# Side chain by side chain: a minibinder for a penicillinase repressor

Our target is the penicillinase repressor from Mucilaginibacter.

Target sequence: MVTPQYRSSKSRITNQQENWDRINTQILEYIKSVNEAKDAETLWFGMKDQGSNMSISSFNTRLKKLVEAGLIEKISQRYNKHFYRITLEA

Starting minibinder: FHGMSLEEIKRFFLNKLAELRRRFAAEENYEELMDLLNDYMDQMVDLQYEAIDEEGGEEMIAELDKIYAQHFDLLRRVHAAHEAANQ

A model of the two together, with the target as the first chain:
């Protein structure tokens, strides 16, 4: 007896991952170019000036991913305010 | 937020926003208001992050964008009032 397997949206998952990676790479490169700790609002406005079309909350979601990946540092200040900078050599 | 519908999640954050707006109008404890606003904003980001690649997740993200922006606007006003009060 053969059981069918619908395993197959590999290309859809890959496309979503590729889009996520491209946008996150753009953010990472921008943060590298700034090369100092800035809050999310400052970084977001700077990227909008370069043509980014992303909402502030979507931008913050991607910052969270970059922190979890260890590619940027999150520095917390008073009132839960956060600053971000590139992670230099671990 | 496990098991909550999108509408229930929206109501939760809008109710919190309304409460914090009332406390701001009453000039209550700006430091606590900023802590709470940033905390609710962080929670919405976490929900948006979890919604990536989920069925219906694009709607969740878009609706939370709208509510996040309202919390962000209040946060900026509370921060300005707090700075003015410390001068």
């Amino acid at each position: 007896m053969v059981t069918p397997q619908y395993r197959s949206s590999k290309s859809r998952i890959t496309n979503q991952q590729e889009n996520w990676d491209r946008i996150n790479t753009q953010i990472l490169e921008y943060i590298k170019s700034v090369n100092e700790a800035k809050d999310a609002e400052t970084l977001w406005f700077g990227m909008k000036d370069q043509g980014s079309n992303m909402s502030i909350s979507s931008f913050n979601t991607r910052l969270k991913k970059l922190v979890e990946a260890g590619l940027i540092e999150k520095i917390s200040q008073r009132y839960n305010k956060h600053f971000y900078r590139i992670t230099l050599e671990a | 937020f496990h098991g909550m519908s999108l509408e229930e999640i929206k109501r939760f954050f809008l109710n919190k926003l309304a409460e914090l707006r009332r406390r701001f109008a009453a000039e209550e404890n700006y430091e606590e208001l900023m802590d709470l606003l940033n905390d609710y904003m962080d929670q919405m980001v976490d929900l948006q992050y979890e919604a990536i690649d989920e069925e219906g997740g694009e709607e969740m993200i878009a609706e939370l964008d709208k509510i996040y922006a309202q919390h962000f606007d209040l946060l900026r006003r509370v921060h300005a009032a707090h700075e003015a009060a410390n001068q």

Every structure here is a computed model of the binder with its target, and every binding outcome is a prediction from those models, not a measurement.

## 1. Position 35

We begin on the binder's second helix, with threonine in place of Asp35. This is a predicted gain over the starting design, so the mutant becomes the reference, our best design so far and the base for further edits. Both side chains rest against the target's Tyr79, and a backbone hydrogen bond to its Asn80 disappears. Why a gain, then? Possibly a neutral side chain with a methyl group suits that aromatic ring better than a carboxylate does.

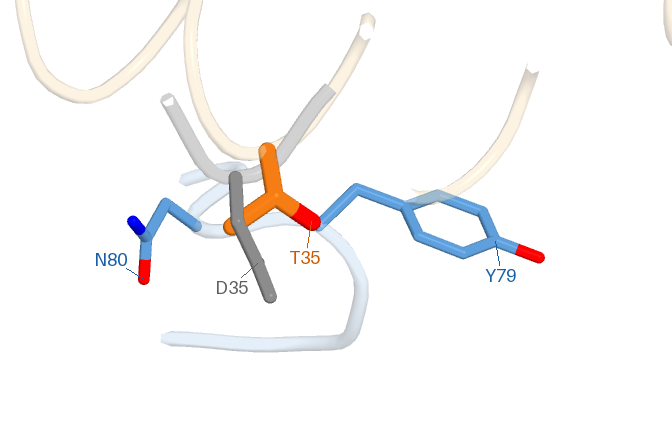
Threonine (orange) in place of the binder's Asp35 (gray), with the target's Tyr79 and Asn80 in blue. Here and below, any dashes link polar atoms that lie close in one sampled model; some don't hold up in repeat predictions, and the text doesn't count them.

## 2. Positions 31, 53 and 65

Now take leucine in place of Glu31, serine in place of Asp53 and threonine in place of Asp65. The predicted loss is large, and the binder has no reliable placement. In the reference, Glu31 forms a salt bridge with the target's Arg78 and both touches and hydrogen-bonds to its Tyr79. Asp65, on the third helix, hydrogen-bonds to the target's Ser55 and Ser57, while Asp53, in a loop, has no steady partner. We may suspect the lost polar bonds, but we cannot divide the blame.

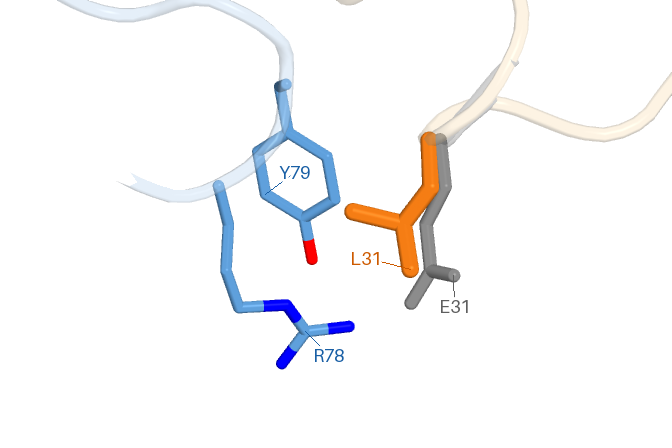
Leucine in place of Glu31, overlaid on the reference pose beside the target's Arg78 and Tyr79.

## 3. Position 46

With serine in place of Asp46, on the second helix, the mutant is far inferior by the score. The aspartate pairs with the target's positively charged Lys64, and with serine no dependable complex emerges. Serine is shorter and uncharged, which suggests that this reference relies on the salt bridge.

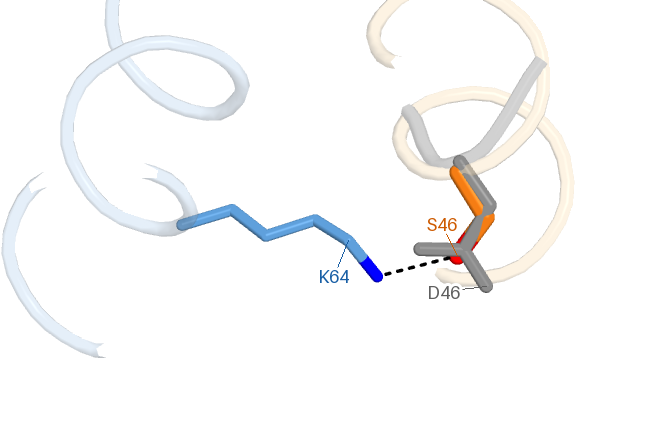
Serine in place of Asp46, with the target's Lys64.

## 4. Position 31

What about phenylalanine in place of Glu31? It brings a large predicted loss. You might picture its ring stacking on the target's Tyr79, yet the model cannot settle where the binder sits. Phenylalanine can supply neither the hydrogen bond to that tyrosine nor the charge for the neighboring Arg78, and that may be the trouble.

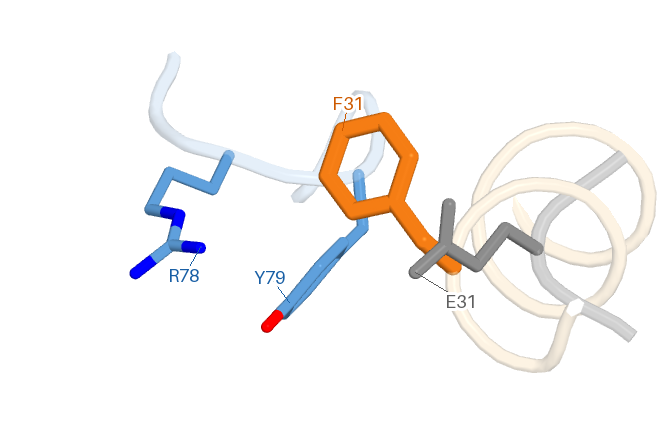
Phenylalanine in place of Glu31, near the target's Arg78 and Tyr79.

## 5. Positions 31, 34 and 35

This mutant has valine in place of Glu31, tryptophan in place of Met34 and serine in place of Thr35. By the score it is far inferior, and its position on the target is uncertain. All three reference residues lie against the target's Tyr79. Removing a charge, adding a bulky ring and trimming a methyl group all at once plausibly spoils the fit around it.

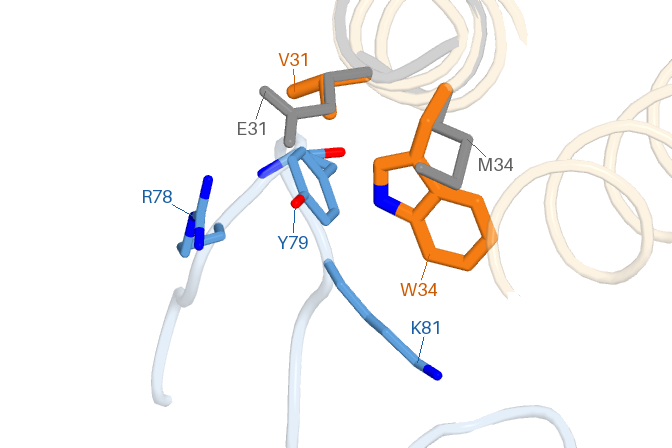
Tryptophan in place of Met34 and valine in place of Glu31, overlaid on the reference pose with the target's Arg78, Tyr79 and Lys81.

## 6. Position 31

Here is valine in place of Glu31 alone, and it gives a predicted loss. Valine still touches the target's Tyr79, but the hydrogen bond to it and the salt bridge to Arg78 are gone. A new hydrogen bond from the binder's His82 to that tyrosine apparently does not compensate. The previous mutant fares worse, so its other edits, taken together, seem to add harm.

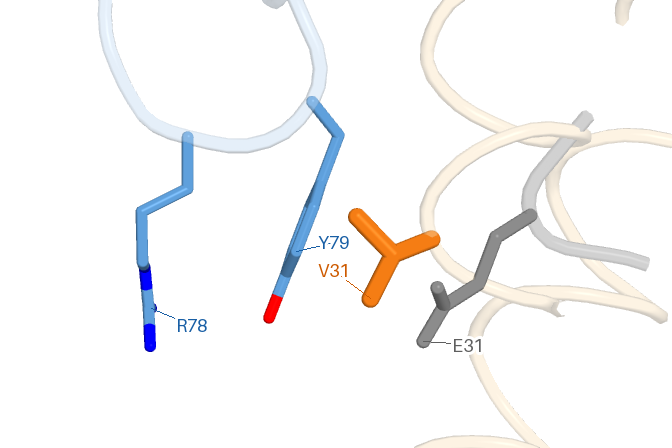
Valine in place of Glu31, beside the target's Arg78 and Tyr79.

## 7. Position 31

Suppose we have asparagine in place of Glu31. This mutant is inferior by the score. Asparagine keeps both the packing and the hydrogen bond with the target's Tyr79, but loses the salt bridge to Arg78. So a hydrogen bond alone seems insufficient, and glutamate's charge or longer reach probably contributes.

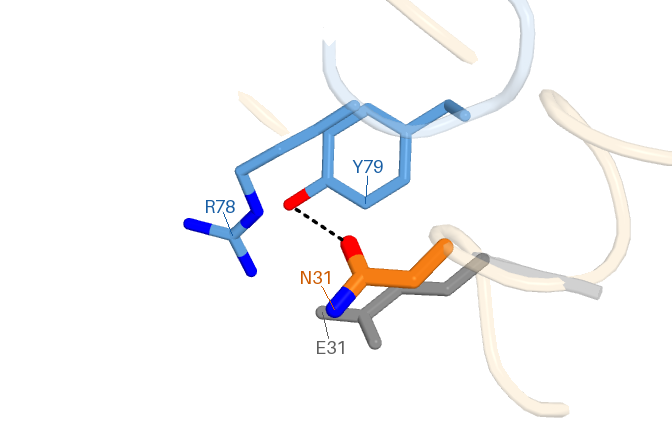
Asparagine in place of Glu31, with the target's Arg78 and Tyr79.

## 8. Position 34

One helical turn along, valine in place of Met34 produces a predicted loss. Either residue lies against the target's Tyr79, so the contacts alone don't explain it. Perhaps the long, flexible methionine fits the ring more closely, and valine, branched near the backbone, is also generally less comfortable in a helix.

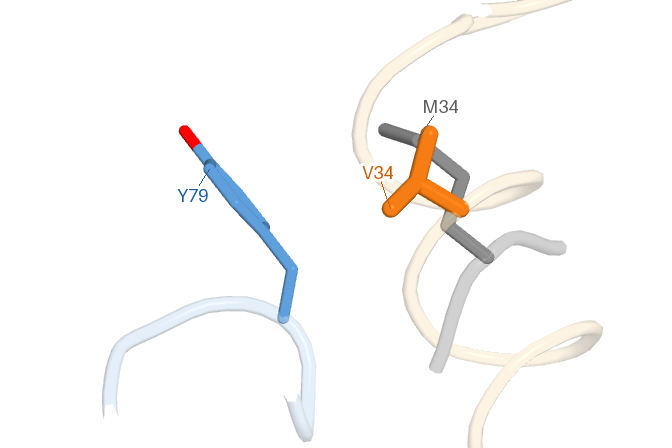
Valine in place of Met34, next to the target's Tyr79.

## 9. Position 49

Toward the other end of that helix, we have histidine in place of Tyr49. The result is inferior by the score. Tyrosine spreads across the target's Thr61, Lys64, Lys65 and Glu68, and hydrogen-bonds to that glutamate. Histidine preserves the bond and most of the packing, but no longer lies against Glu68. The smaller ring may simply cover this patch less well.

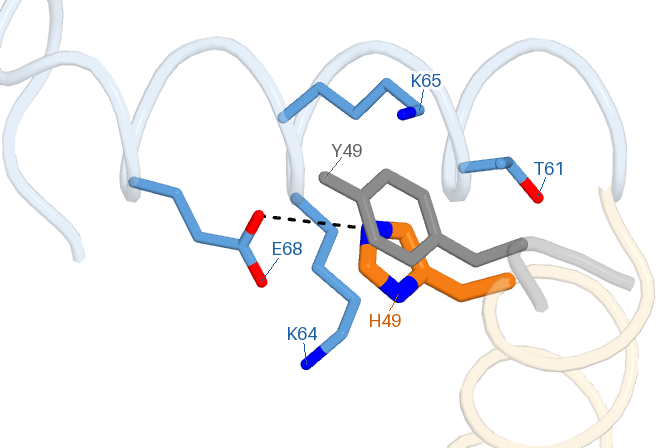
Histidine in place of Tyr49, among the target's Thr61, Lys64, Lys65 and Glu68.

## 10. Position 45

Next comes histidine in place of Val45, also on the second helix. We get a large predicted gain, and a new reference. Valine only leans on the target's Asn60 and Thr61. Histidine sits against Asn60 and Lys64, and hydrogen-bonds to both the backbone and side chain of Thr61, a likely source of the gain.

Notice that the surroundings shift too. The binder's Asp42 gains a hydrogen bond to the target's Asn80, and its Phe72 meets the target's Phe45, while its Asp46 gives up the salt bridge to Lys64.

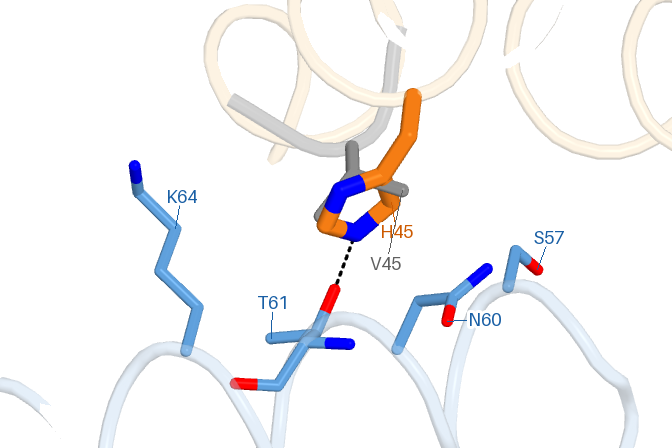
Histidine in place of Val45, with the target's Ser57, Asn60, Thr61 and Lys64.

## 11. Position 61

Carrying Thr35 and His45, we move to the third helix for tyrosine in place of Ile61. The mutant is far inferior by the score. Isoleucine only grazes the target's Ser57, and with tyrosine there is no trustworthy arrangement to inspect. The larger ring may not fit this version of the interface, though that is conjecture.

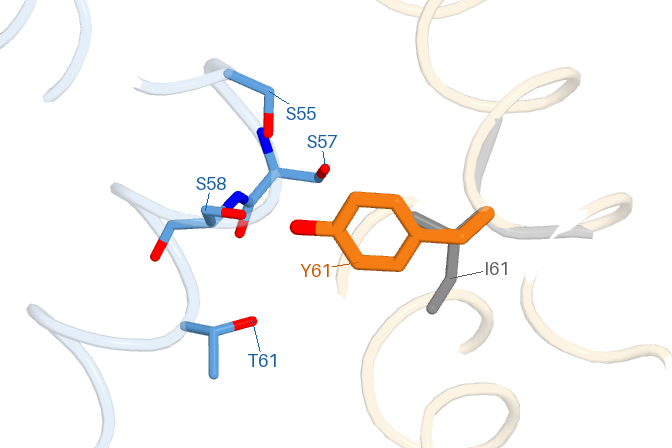
Tyrosine in place of Ile61, overlaid on the reference pose near the target's Ser55, Ser57, Ser58 and Thr61.

## 12. Position 52

At the end of the second helix, glutamate in place of Ile52 gives a large predicted loss. Isoleucine hardly reaches the target's Thr61, whereas glutamate forms a salt bridge with its Lys65. The binder's Glu31 and Asp46 even recover their bridges to the target's Arg78 and Lys64. These contacts don't account for the loss, and they warn us against judging a design by its salt bridges.

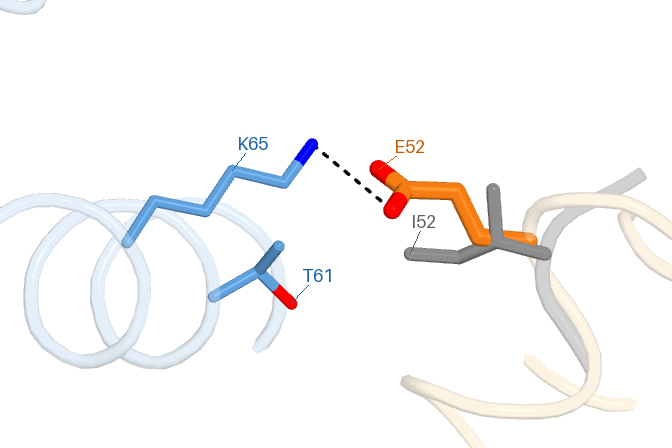
Glutamate in place of Ile52, beside the target's Thr61 and Lys65.

## 13. Positions 45, 61 and 79

Now consider valine in place of His45, tyrosine in place of Ile61 and glutamine in place of the binder's His79. This mutant is superior by the score, and all three edits pass into the reference.

Tyr61 now nestles against the target's Ser58 and hydrogen-bonds to it. Val45 touches the target's Asn60 but lacks histidine's hydrogen bonds, and Gln79, on the third helix, skims the target's Glu41 as well as the Lys81 that His79 brushes. Elsewhere, the binder's Asp46, Gln48 and Tyr49 pick up contacts with Lys64, Ser57 and Glu68, respectively. Its Tyr68 loses a hydrogen bond to the target's Glu41, and its Phe72 leaves the target's Phe45.

So the same tyrosine fares very differently in different company. Perhaps the smaller residue at binder position 45 lets the interface accommodate it, but we cannot separate that from the glutamine's effect.

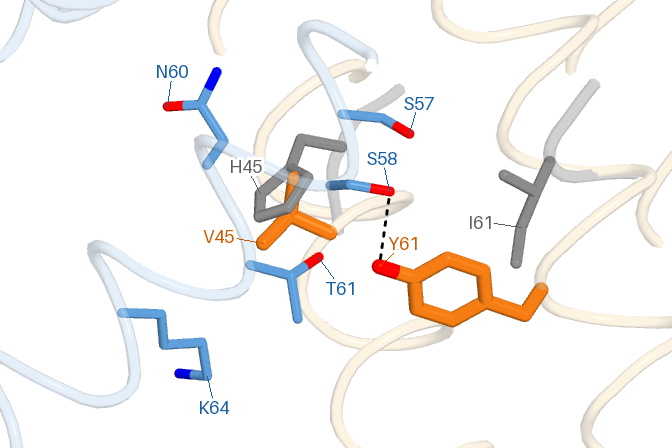
Valine in place of His45 and tyrosine in place of Ile61, with the target's Ser57, Ser58, Asn60, Thr61 and Lys64.

## 14. Positions 35, 39 and 49

Along the second helix, we have alanine in place of Thr35, tyrosine in place of Asp39 and alanine in place of Tyr49. The prediction is essentially unchanged, and the reference stays. Ala35 still touches the target's Tyr79 and adds a backbone hydrogen bond to Asn80, which either residue at binder position 39 merely brushes. Ala49 keeps only the contact with the target's Lys64. Meanwhile, the binder's Asp53 gains a salt bridge to Lys65, and its His82 leaves Tyr79. Gains and losses may be cancelling.

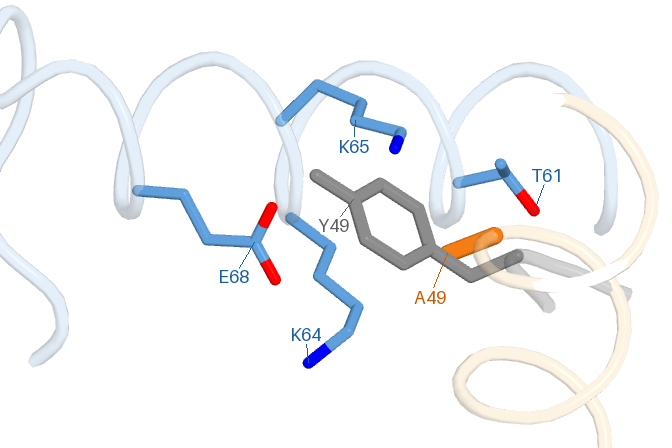
Alanine in place of Tyr49, with the target's Thr61, Lys64, Lys65 and Glu68.

## 15. Position 31

How does phenylalanine in place of Glu31 fare in the present reference? It is far inferior by the score. The ring does lie against the target's Tyr79, but the hydrogen bond is lost, as is the packing of the binder's His82 on that tyrosine. Glu31 has no salt bridge to the target's Arg78 in this reference, so its value seems to go beyond that pairing.

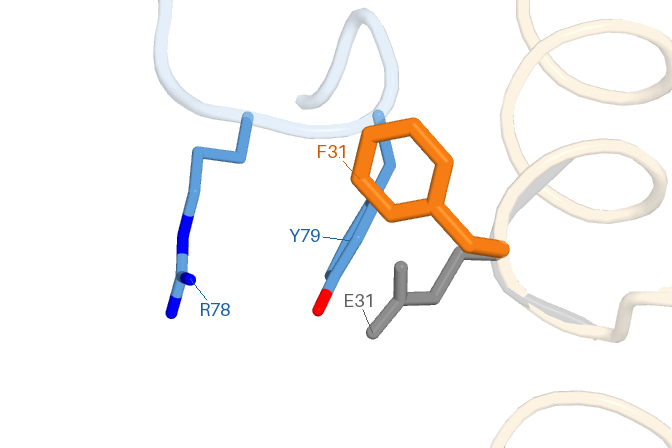
Phenylalanine in place of Glu31, alongside the target's Arg78 and Tyr79.

## 16. Position 52

We also return to glutamate in place of Ile52. The mutant comes out about level, and the edit is not kept. Glutamate trades a glancing contact with the target's Thr61 for packing against Trp20 and a salt bridge to Lys65, while the binder's His82 slips off the target's Tyr79. An edit that is costly in one background is tolerated in another, with a predicted gain in neither.

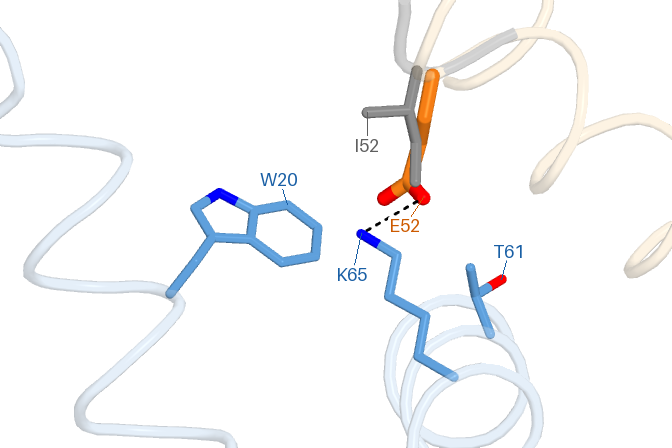
Glutamate in place of Ile52, with the target's Trp20, Thr61 and Lys65.

## 17. Positions 38, 48 and 61

This mutant combines threonine in place of Asn38, phenylalanine in place of Gln48 and histidine in place of Tyr61. Together they cause a large predicted loss. On the second helix, Thr38 stays against the target's Asn80 but drops the hydrogen bond to the Tyr79 backbone. Phe48 exchanges a hydrogen bond to the target's Ser57 for packing on Ser57 and Thr61. The binder's His61 still touches Ser58 but bonds to Ser57 instead. The missing hydrogen bonds are plausible culprits, though no edit is isolated.

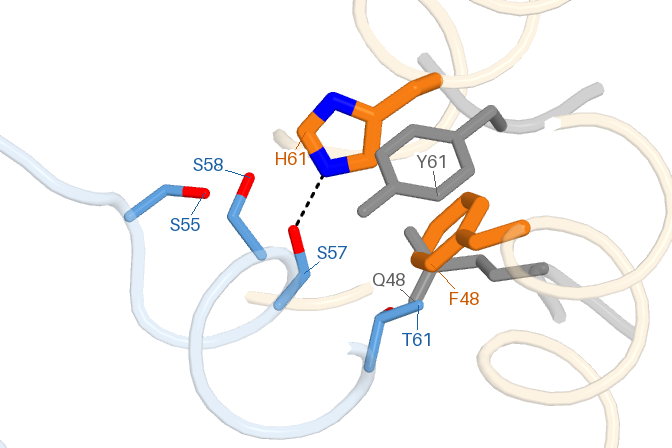
Histidine in place of Tyr61 and phenylalanine in place of Gln48, near the target's Ser55, Ser57, Ser58 and Thr61.

## What this target wants from a binder

The best design overall is mutant 13, far superior to the start by the score and with a confidently modeled interface. It has threonine in place of Asp35, tyrosine in place of Ile61 and glutamine in place of His79.

Its sequence: FHGMSLEEIKRFFLNKLAELRRRFAAEENYEELMTLLNDYMDQMVDLQYEAIDEEGGEEMYAELDKIYAQHFDLLRRVQAAHEAANQ

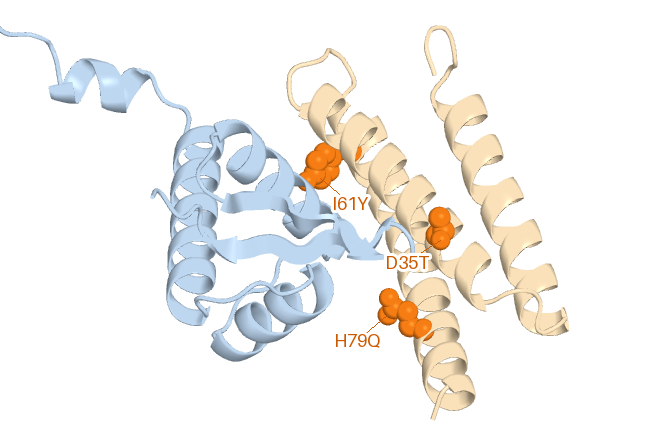
The whole final complex, with the target in pale blue, the binder in pale orange and the side chains that differ from the start as orange spheres.

So what do the predictions favor? Around the target's Tyr79, they favor glutamate at binder position 31, methionine over valine at 34 and threonine over aspartate at 35. Position 31 gives our clearest lesson: every replacement tried there brings a predicted loss, and phenylalanine brings a large one in both backgrounds.

Through the middle, the favored design offers polar partners. The binder's Asn38 bonds to the backbone of the target's Tyr79, Asp42 to the target's His82, Asp46 to its Lys64, Gln48 to its Ser57, and Asp65 to its Ser55 and Ser57. Of these, only Asp46 is edited alone, and there the predictions strongly prefer the acid to serine.

Aromatic side chains supply much of the remaining packing. Tyrosine is favored over histidine at binder position 49, although alanine is tolerated alongside other edits. On the third helix, Tyr68, Phe72 and Arg76 cover the target's surface around Glu41, Trp44, Phe45 and Ile56, though no edit tests them.

The predictions argue against swapping the hydrogen-bonding side chains for hydrophobic ones, and they offer no reward for glutamate at 52. They also suggest choosing binder positions 45 and 61 together: histidine at 45 with isoleucine at 61 or, better by the score, valine at 45 with tyrosine at 61 and glutamine at 79. The pairing to avoid, in these models, is His45 with Tyr61.